The starting design is a nanobody (VHH) directed at a DUF5615 domain-containing protein from Bacteroidota. Residues are numbered sequentially along each chain, without an antibody numbering scheme.

Target sequence: MKILLDENLPKQLKIDFGTDYYVKTVRDMDWLGKKNGELLGLIVFNGFDYFITIDKNLRHQQNLDRIELKIFLLLAVNNRRESLQVLVDKIKNKIKEGNLQKINEIS

Starting nanobody: QVQLVESGGGLVQAGGSLRLSCAASGSIFNVDMMGWYRQAPGKQRELVAAILDDGDTGYADSVKGRFTISRDNAKNTVYLQMNSLKPGDTAVYYCNLLMATRIFQLNYWGQGTQVTVSS

The two are predicted to dock like this:
Amino acid sequence: MKILLDENLPKQLKIDFGTDYYVKTVRDMDWLGKKNGELLGLIVFNGFDYFITIDKNLRHQQNLDRIELKIFLLLAVNNRRESLQVLVDKIKNKIKEGNLQKINEIS
Amino acid sequence: QVQLVESGGGLVQAGGSLRLSCAASGSIFNVDMMGWYRQAPGKQRELVAAILDDGDTGYADSVKGRFTISRDNAKNTVYLQMNSLKPGDTAVYYCNLLMATRIFQLNYWGQGTQVTVSS
């Protein structure tokens, strides 16, 4: 399973996902500064299954239903690893359950 | 091919220290993460510590402040300094190497080294 972490997320979340997931950041892929529509196209073209973000504006992005991508929108008090790492376990559990929406809000 | 060889395990009394080493050899490229995992009898393998390609680290809560992971890139070797050891640290410790490109990932495990902490 291939996971992309949005650019403002801490890179240490790779550690929290563990060795069973292929995890890259927007920085790892050299996609910094891409607009949401362009970024989503790159994500899908490169075969990512999941996109992890804190950007609530993504809920308003057009054409999400046309693409094979599941999005996790993290709802946390800040974007520090300590606040986000507990949410990683919830993401893993949601993936194992298999009942995913296009956008899945995690808090 | 990549081979991982752990060393430094053994028997130690509670409160003692051990230093584990893991030397990687073979066709090593694009190292994304190296780490230590452990498995006690009857339990699932769990993260102990990991170090990313940029040197950032992460630790399990149970070892924070007692264990330190470090890496020697020139030797393709990762270390785990384990201080203030407790009987609950008793497990087989496995080294992990994760190599990742923009396309795929390769995941390697060592054979494991036993750490036994006596009370």

On a target helix, K11 forms salt bridges with binder D53 and D54 in CDR2, and K14 with D32 in CDR1. Binder M33, L47, A50 and L52 surround target I15, while D56 rests against target Q12. Binder Y37, L98 and W109 cover target T19 in the adjoining loop. CDR3 runs along a target strand, with T101 and R102 making backbone hydrogen bonds to its Y22.

All structures and outcomes here come from computational prediction, with no laboratory measurement. Each variant is compared with the template, the best design up to that point.

## Variant 1

With D54->A, G58->A and R102->N, the variant scores level with the template, which is retained. Binder positions 53 and 54 both lose their salt bridges to target K11, while A58 gains contact with target I15. N102 keeps the backbone hydrogen bond to target Y22 and the packing on M29. The K11 salt bridges appear dispensable here, unless the new packing offsets their loss.

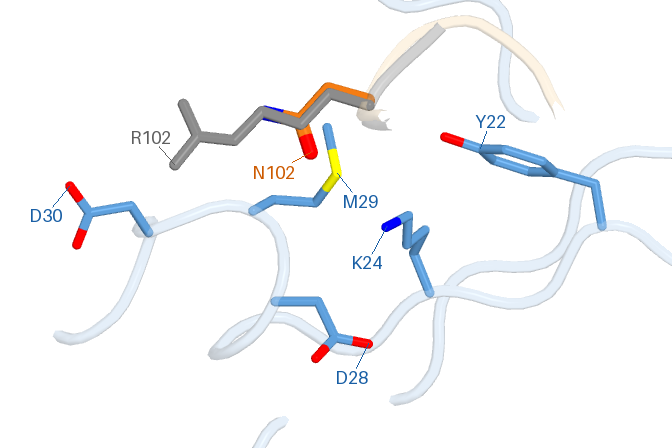
R102->N near target Y22, K24 and M29, with the old side chain gray, the new one orange and target residues blue. Here and below, any dashes link polar atoms that lie close in one sampled model; the text counts only contacts that most of the models share.

## Variant 2

The combination D32->F, D54->G and N107->T scores far below the template and is discarded. No reliable pose emerges, so its contacts are unknown. The replacements remove the carboxylates facing target K14 and K11. Since alanine is tolerated at binder position 54, losing the K14 partner or introducing a flexible glycine may matter more.

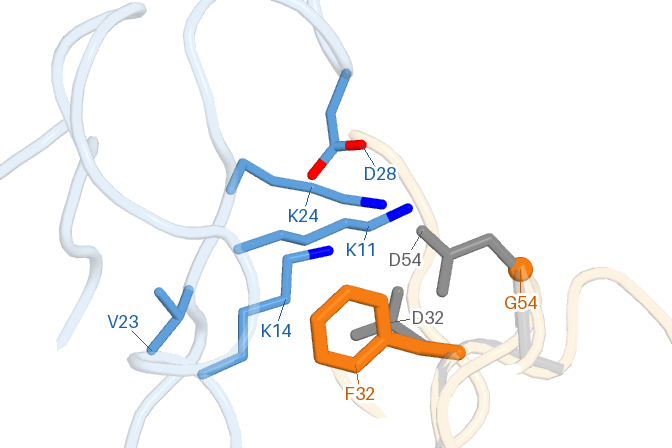
D32->F and D54->G near target K11 and K14, with the variant overlaid on the template's pose.

## Variant 3

D53->S, G58->K and L98->F give a much poorer predicted binder, and the template stands. The model cannot place this variant with confidence. Serine removes a charge partner for target K11, lysine brings positive charge near target R81, and phenylalanine adds bulk at target T19. Any of these could contribute.

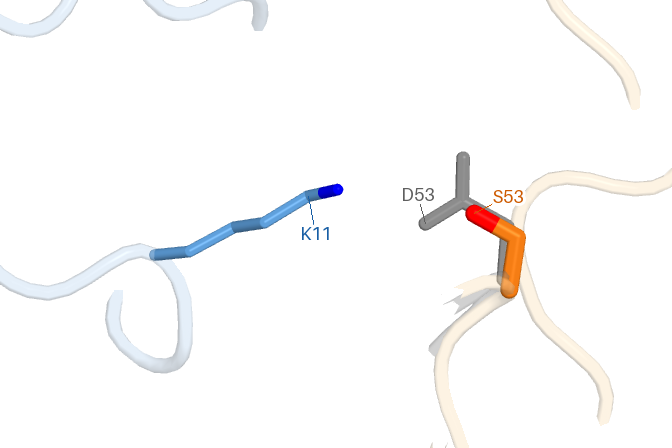
D53->S beside target K11, with the variant overlaid on the template's pose.

## Variant 4

Carrying D56->Y and I103->H, this variant scores above the template and replaces it. In CDR2, D56 packed only against target Q12, whereas Y56 also reaches I15 and R81 and hydrogen-bonds to R81. A tyrosine ring suits this mix of aliphatic surface and polar groups. Binder position 103 only grazes target K2 and Y22, before and after, so Y56 is the likelier contributor, although it is not tested alone.

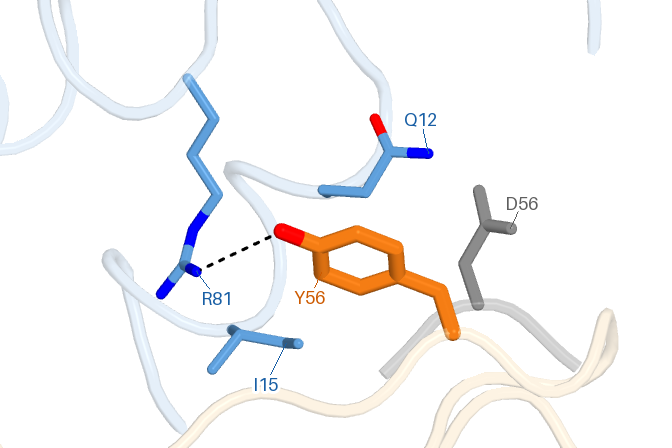
D56->Y among target Q12, I15 and R81.

## Variant 5

Predicted binding falls far below the template with D32->G, L52->I and N107->R, and none is kept. The pose is uncertain. Glycine removes the salt bridge to target K14, and isoleucine reshapes a side chain that lay against target K11, Q12 and I15. Arginine displaces the asparagine that hydrogen-bonds to the target T19 backbone in the template.

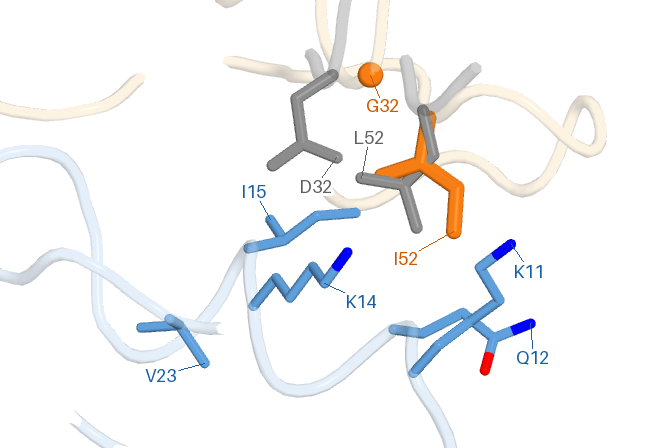
L52->I and D32->G near target K11, Q12, K14 and I15.

## Variant 6

A variant with Y56->V, L98->F and R102->Q is a far poorer predicted binder and is set aside. The short V56 keeps target Q12 but no longer reaches I15 or R81. F98 still covers target T19, but binder Y37 loses it. Binder positions 101 and 102 give up their backbone hydrogen bonds to target Y22, suggesting that CDR3 has slipped along with the loss in CDR2.

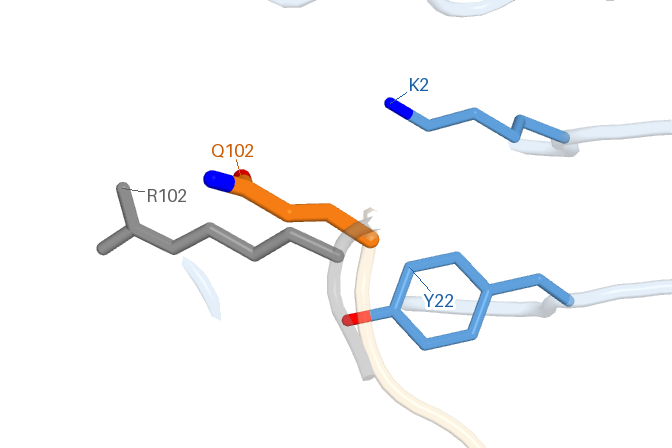
R102->Q near target K2 and Y22, with the template overlaid on the new pose.

## Variant 7

Together, D32->T, A50->R and D54->G score far below the template, which is unchanged. No dependable binding mode is found. The acids facing target K14 and K11 are again removed, and a long, charged arginine takes the place of a small alanine against hydrophobic target I15. Both lost charge pairing and crowding are plausible causes.

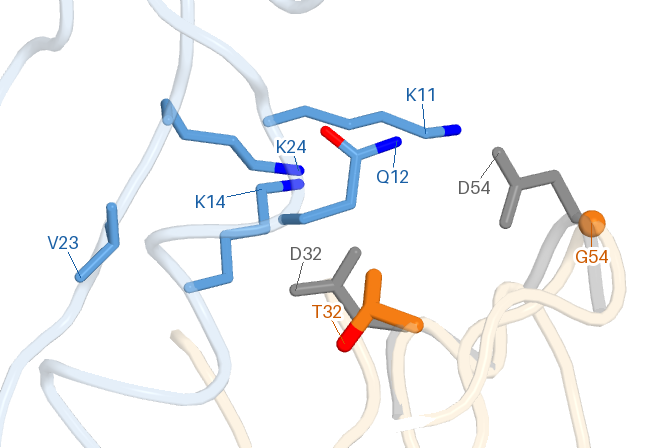
D32->T and D54->G near target K11 and K14, with the variant overlaid on the template's pose.

## Variant 8

The CDR2 replacements L52->F, D54->E and G58->H yield a much poorer predicted binder and are dropped. The placement is again unreliable. Glutamate preserves the charge facing target K11, so the trouble may be steric: all three side chains grow, and the rings at binder positions 52 and 58 could crowd target I15.

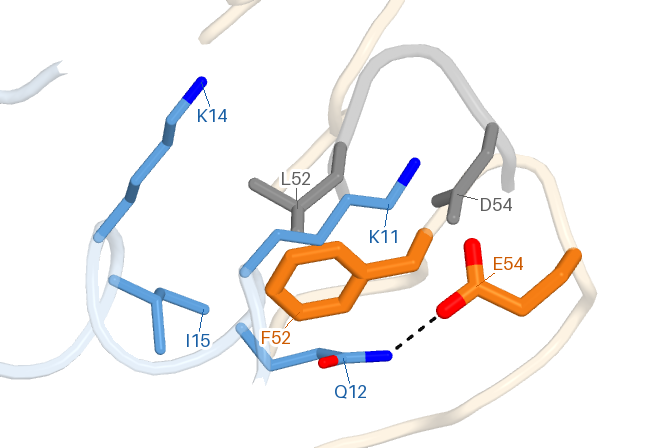
L52->F and D54->E near target K11, Q12, K14 and I15.

## Variant 9

With R102->L and N107->A, the variant scores below the template and is not adopted. L102 preserves the contacts with target Y22 and M29. A107 cannot make the asparagine's hydrogen bond to the target T19 backbone, although binder Q105 picks one up. Binder T101 also loses the backbone bond to target K24 seen in the template. Weaker anchoring of CDR3 may explain the decline.

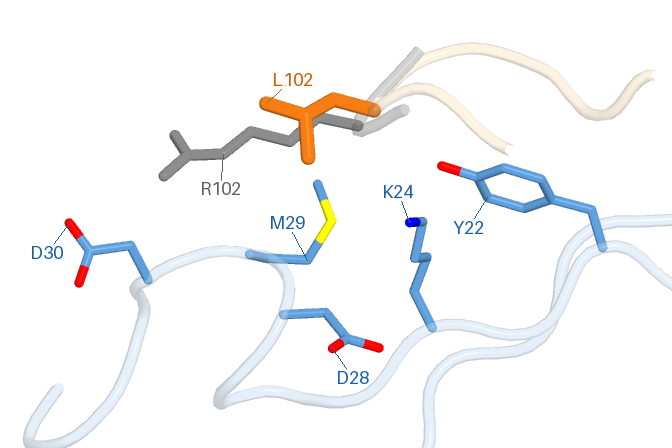
R102->L near target Y22, M29 and D30.

## Variant 10

Y56->L, L98->A and R102->E leave predicted binding about the same, so the template stays. L56 packs on target K11 and Q12 instead of spanning Q12, I15 and R81. A98 leaves target T19, and E102 keeps its backbone bond to target Y22 but loses M29. New packing by binder L47 on target I15 and binder N107 on target T19 may compensate.

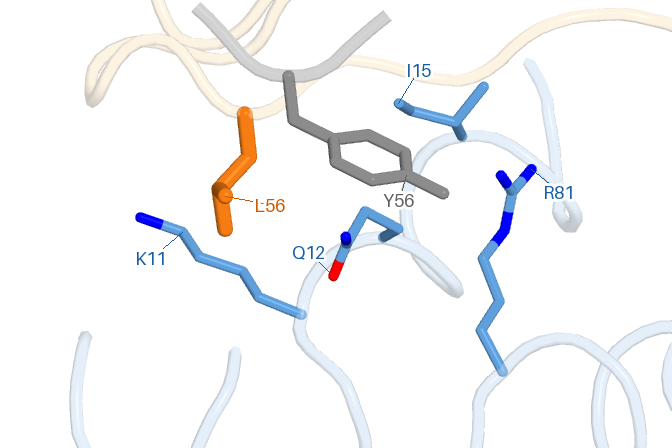
Y56->L near target K11, Q12, I15 and R81.

## Variant 11

The pair A50->W and T57->R scores far below the template and is rejected. No convincing pose is obtained. Binder A50 lay directly against target I15, with T57 at its fringe. Tryptophan may be too large for that space, and arginine adds positive charge toward an already basic surface.

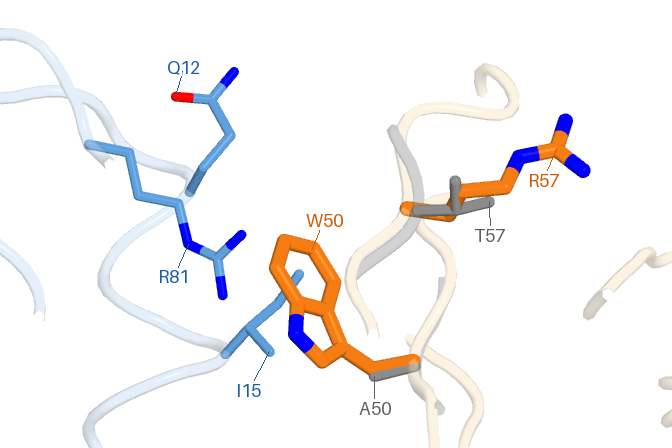
A50->W and T57->R near target Q12, I15 and R81, with the variant overlaid on the template's pose.

## Variant 12

In CDR3, L98->Y, T101->I and R102->F make a poorer predicted binder, and the template is kept. Y98 retains target T19 and adds hydrogen bonds to the backbone of target Y21 and V23. However, I101 loses the backbone bonds to target Y22 and K24, and F102 leaves M29. Binder D32 switches from target K14 to K24, suggesting a shifted pose that costs more than the new bonds provide.

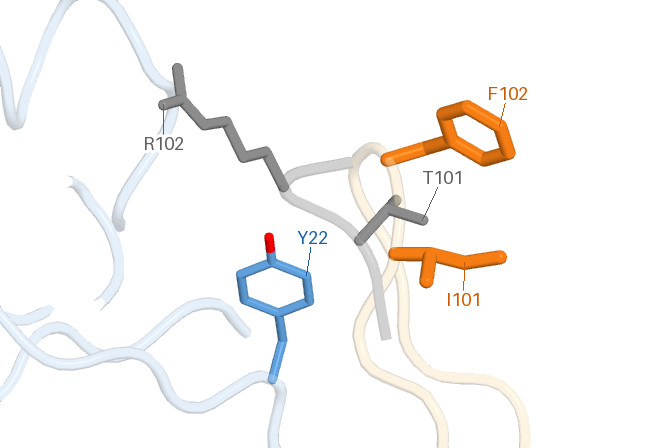
R102->F and T101->I beside target Y22, with the template overlaid on the new pose.

## Variant 13

Introducing Y56->K and N107->D puts the score far below the template, and neither is carried forward. K56 keeps only target Q12, losing I15 and R81, whose charge may repel it. D107 lacks the amide donor of asparagine and no longer bonds to the target T19 backbone. Binder L98 and T101 also lose contact with target T19 and K24, respectively.

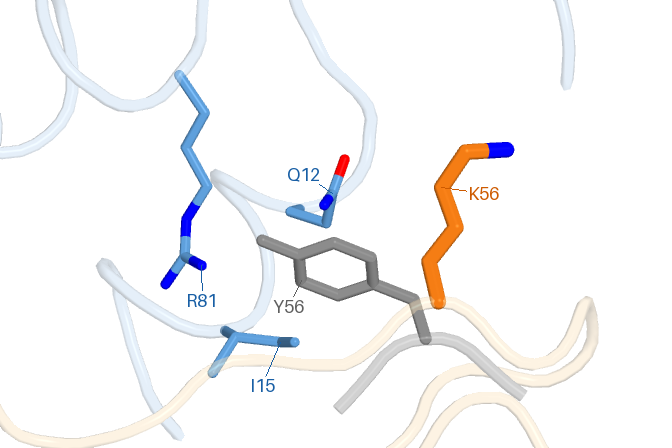
Y56->K near target Q12, I15 and R81.

## Variant 14

D32->E, L98->R and R102->K produce a better predicted binder, which becomes the template. The longer E32 keeps the salt bridge to target K14 and adds packing against it, despite approaching the like charge of target D28. R98 trades packing on target T19 for a hydrogen bond to the G18 backbone. K102 stays on target M29 and gains a salt bridge with D30.

CDR3 also changes its strand pairing. Backbone bonds to target Y22 give way to bonds from binder F104 to target K24 and from binder Q105 to target V23. The gain cannot be assigned to one replacement.

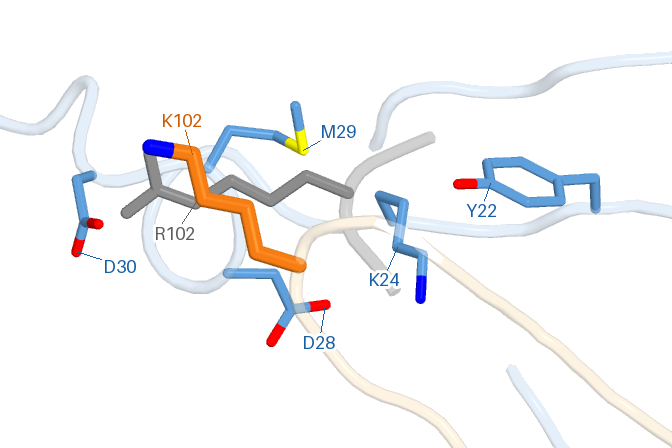
R102->K near target Y22, K24, M29 and D30.

## Variant 15

The variant bearing G58->S, N96->F and T101->S scores above the template and takes its place. Where glycine hardly met the target, S58 packs on I15 and hydrogen-bonds to R81. F96 covers target T19, which asparagine only brushed, and S101 keeps the backbone bond to target K24. The added contacts at binder positions 58 and 96 plausibly share the credit.

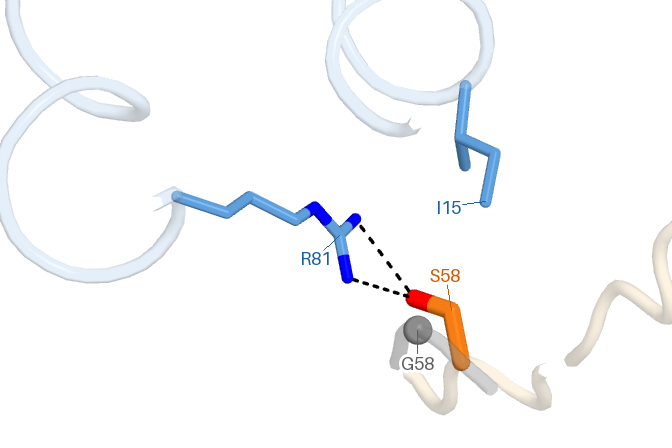
G58->S beside target I15 and R81.

## Variant 16

With A50->L, Y56->F and F96->Y, the score is essentially unchanged and the template remains. L50 still packs on target I15, and Y96 on target T19. F56 lacks the hydrogen bond to target R81 but packs against Q12, I15 and R81. The ring therefore seems more important than its hydroxyl, at least with binder S58 nearby.

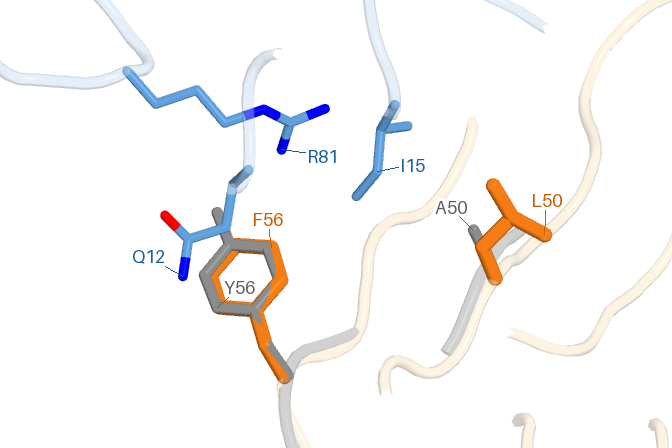
Y56->F and A50->L near target Q12, I15 and R81.

## Variant 17

M33->L, Y56->Q and S58->W result in a far poorer predicted binder and are not kept. Binder position 33 remains marginal to target I15. Q56 retains only target Q12. W58 packs on target I15 and R81 and hydrogen-bonds to D16, but the hydrogen bonds to R81 are gone. A large ring at binder position 58 apparently does not make up for losing the one at 56.

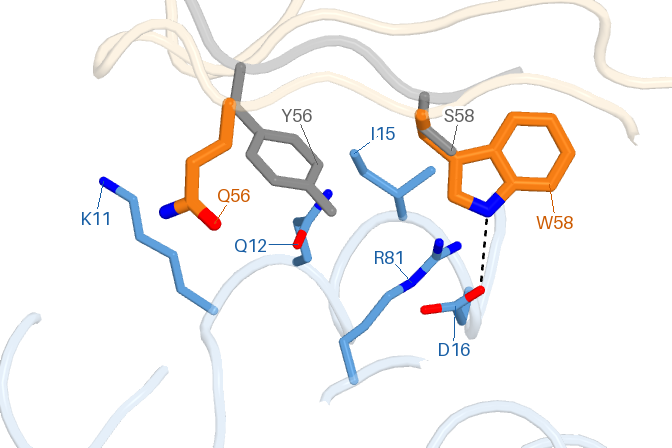
S58->W and Y56->Q near target Q12, I15, D16 and R81.

## Variant 18

R98->A with S101->T scores far below the template, which stays in place. A98 loses the hydrogen bond to the target G18 backbone. T101 keeps its backbone bond to target K24 and regains one to Y22, while binder Q105 loses its bonds to the target Y21 and V23 backbone. Alanine was tolerated in variant 10, so R98 may matter specifically for the rearranged CDR3, although the return to threonine could also contribute.

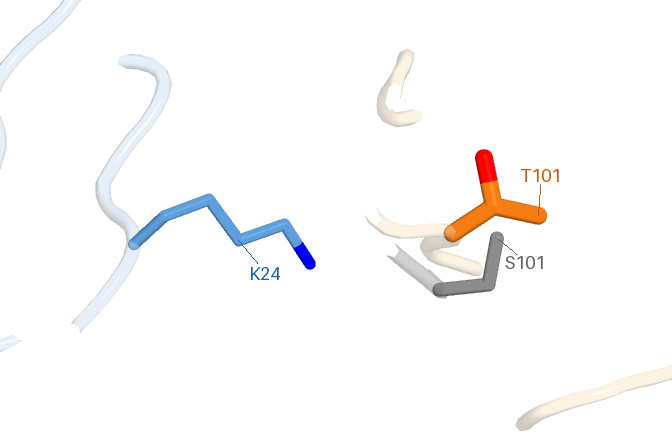
S101->T beside target K24.

## Design preferences of the target

The best design is variant 15, which carries D32->E, D56->Y, G58->S, N96->F, L98->R, T101->S, R102->K and I103->H. It is a far better predicted binder than the starting design, with a confidently modelled interface.

Final nanobody: QVQLVESGGGLVQAGGSLRLSCAASGSIFNVEMMGWYRQAPGKQRELVAAILDDGYTSYADSVKGRFTISRDNAKNTVYLQMNSLKPGDTAVYYCFLRMASKHFQLNYWGQGTQVTVSS

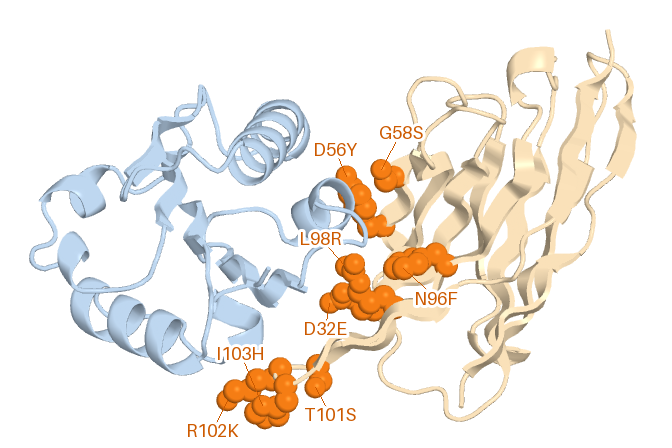
The final complex, with the target pale blue, the binder pale orange and side chains that differ from the start as orange spheres.

Because replacements were made in groups, preferences at single positions are inferences. Along the target helix, the predictions favor an acid at binder position 32 facing K14. Around target Q12, I15 and R81, they favor an aromatic ring at binder position 56, leucine at 52, alanine or leucine at 50 and a small residue such as serine at 58. Binder D53 and D54 pair with target K11, though those salt bridges appear less critical.

At the target loop and strand, the predictions favor an aromatic residue at binder position 96, joining Y37 and W109 on target T19. Binder R98, Q105 and N107 supply hydrogen bonds to exposed target backbone, S101 and F104 pair with target K24, and K102 meets target M29 and D30.

The predictions disfavor variants that remove the acid at binder position 32, put arginine or tryptophan at 50, add bulk at 58, place valine, lysine or glutamine at 56, or disturb the backbone hydrogen bonding between CDR3 and the target without replacing it.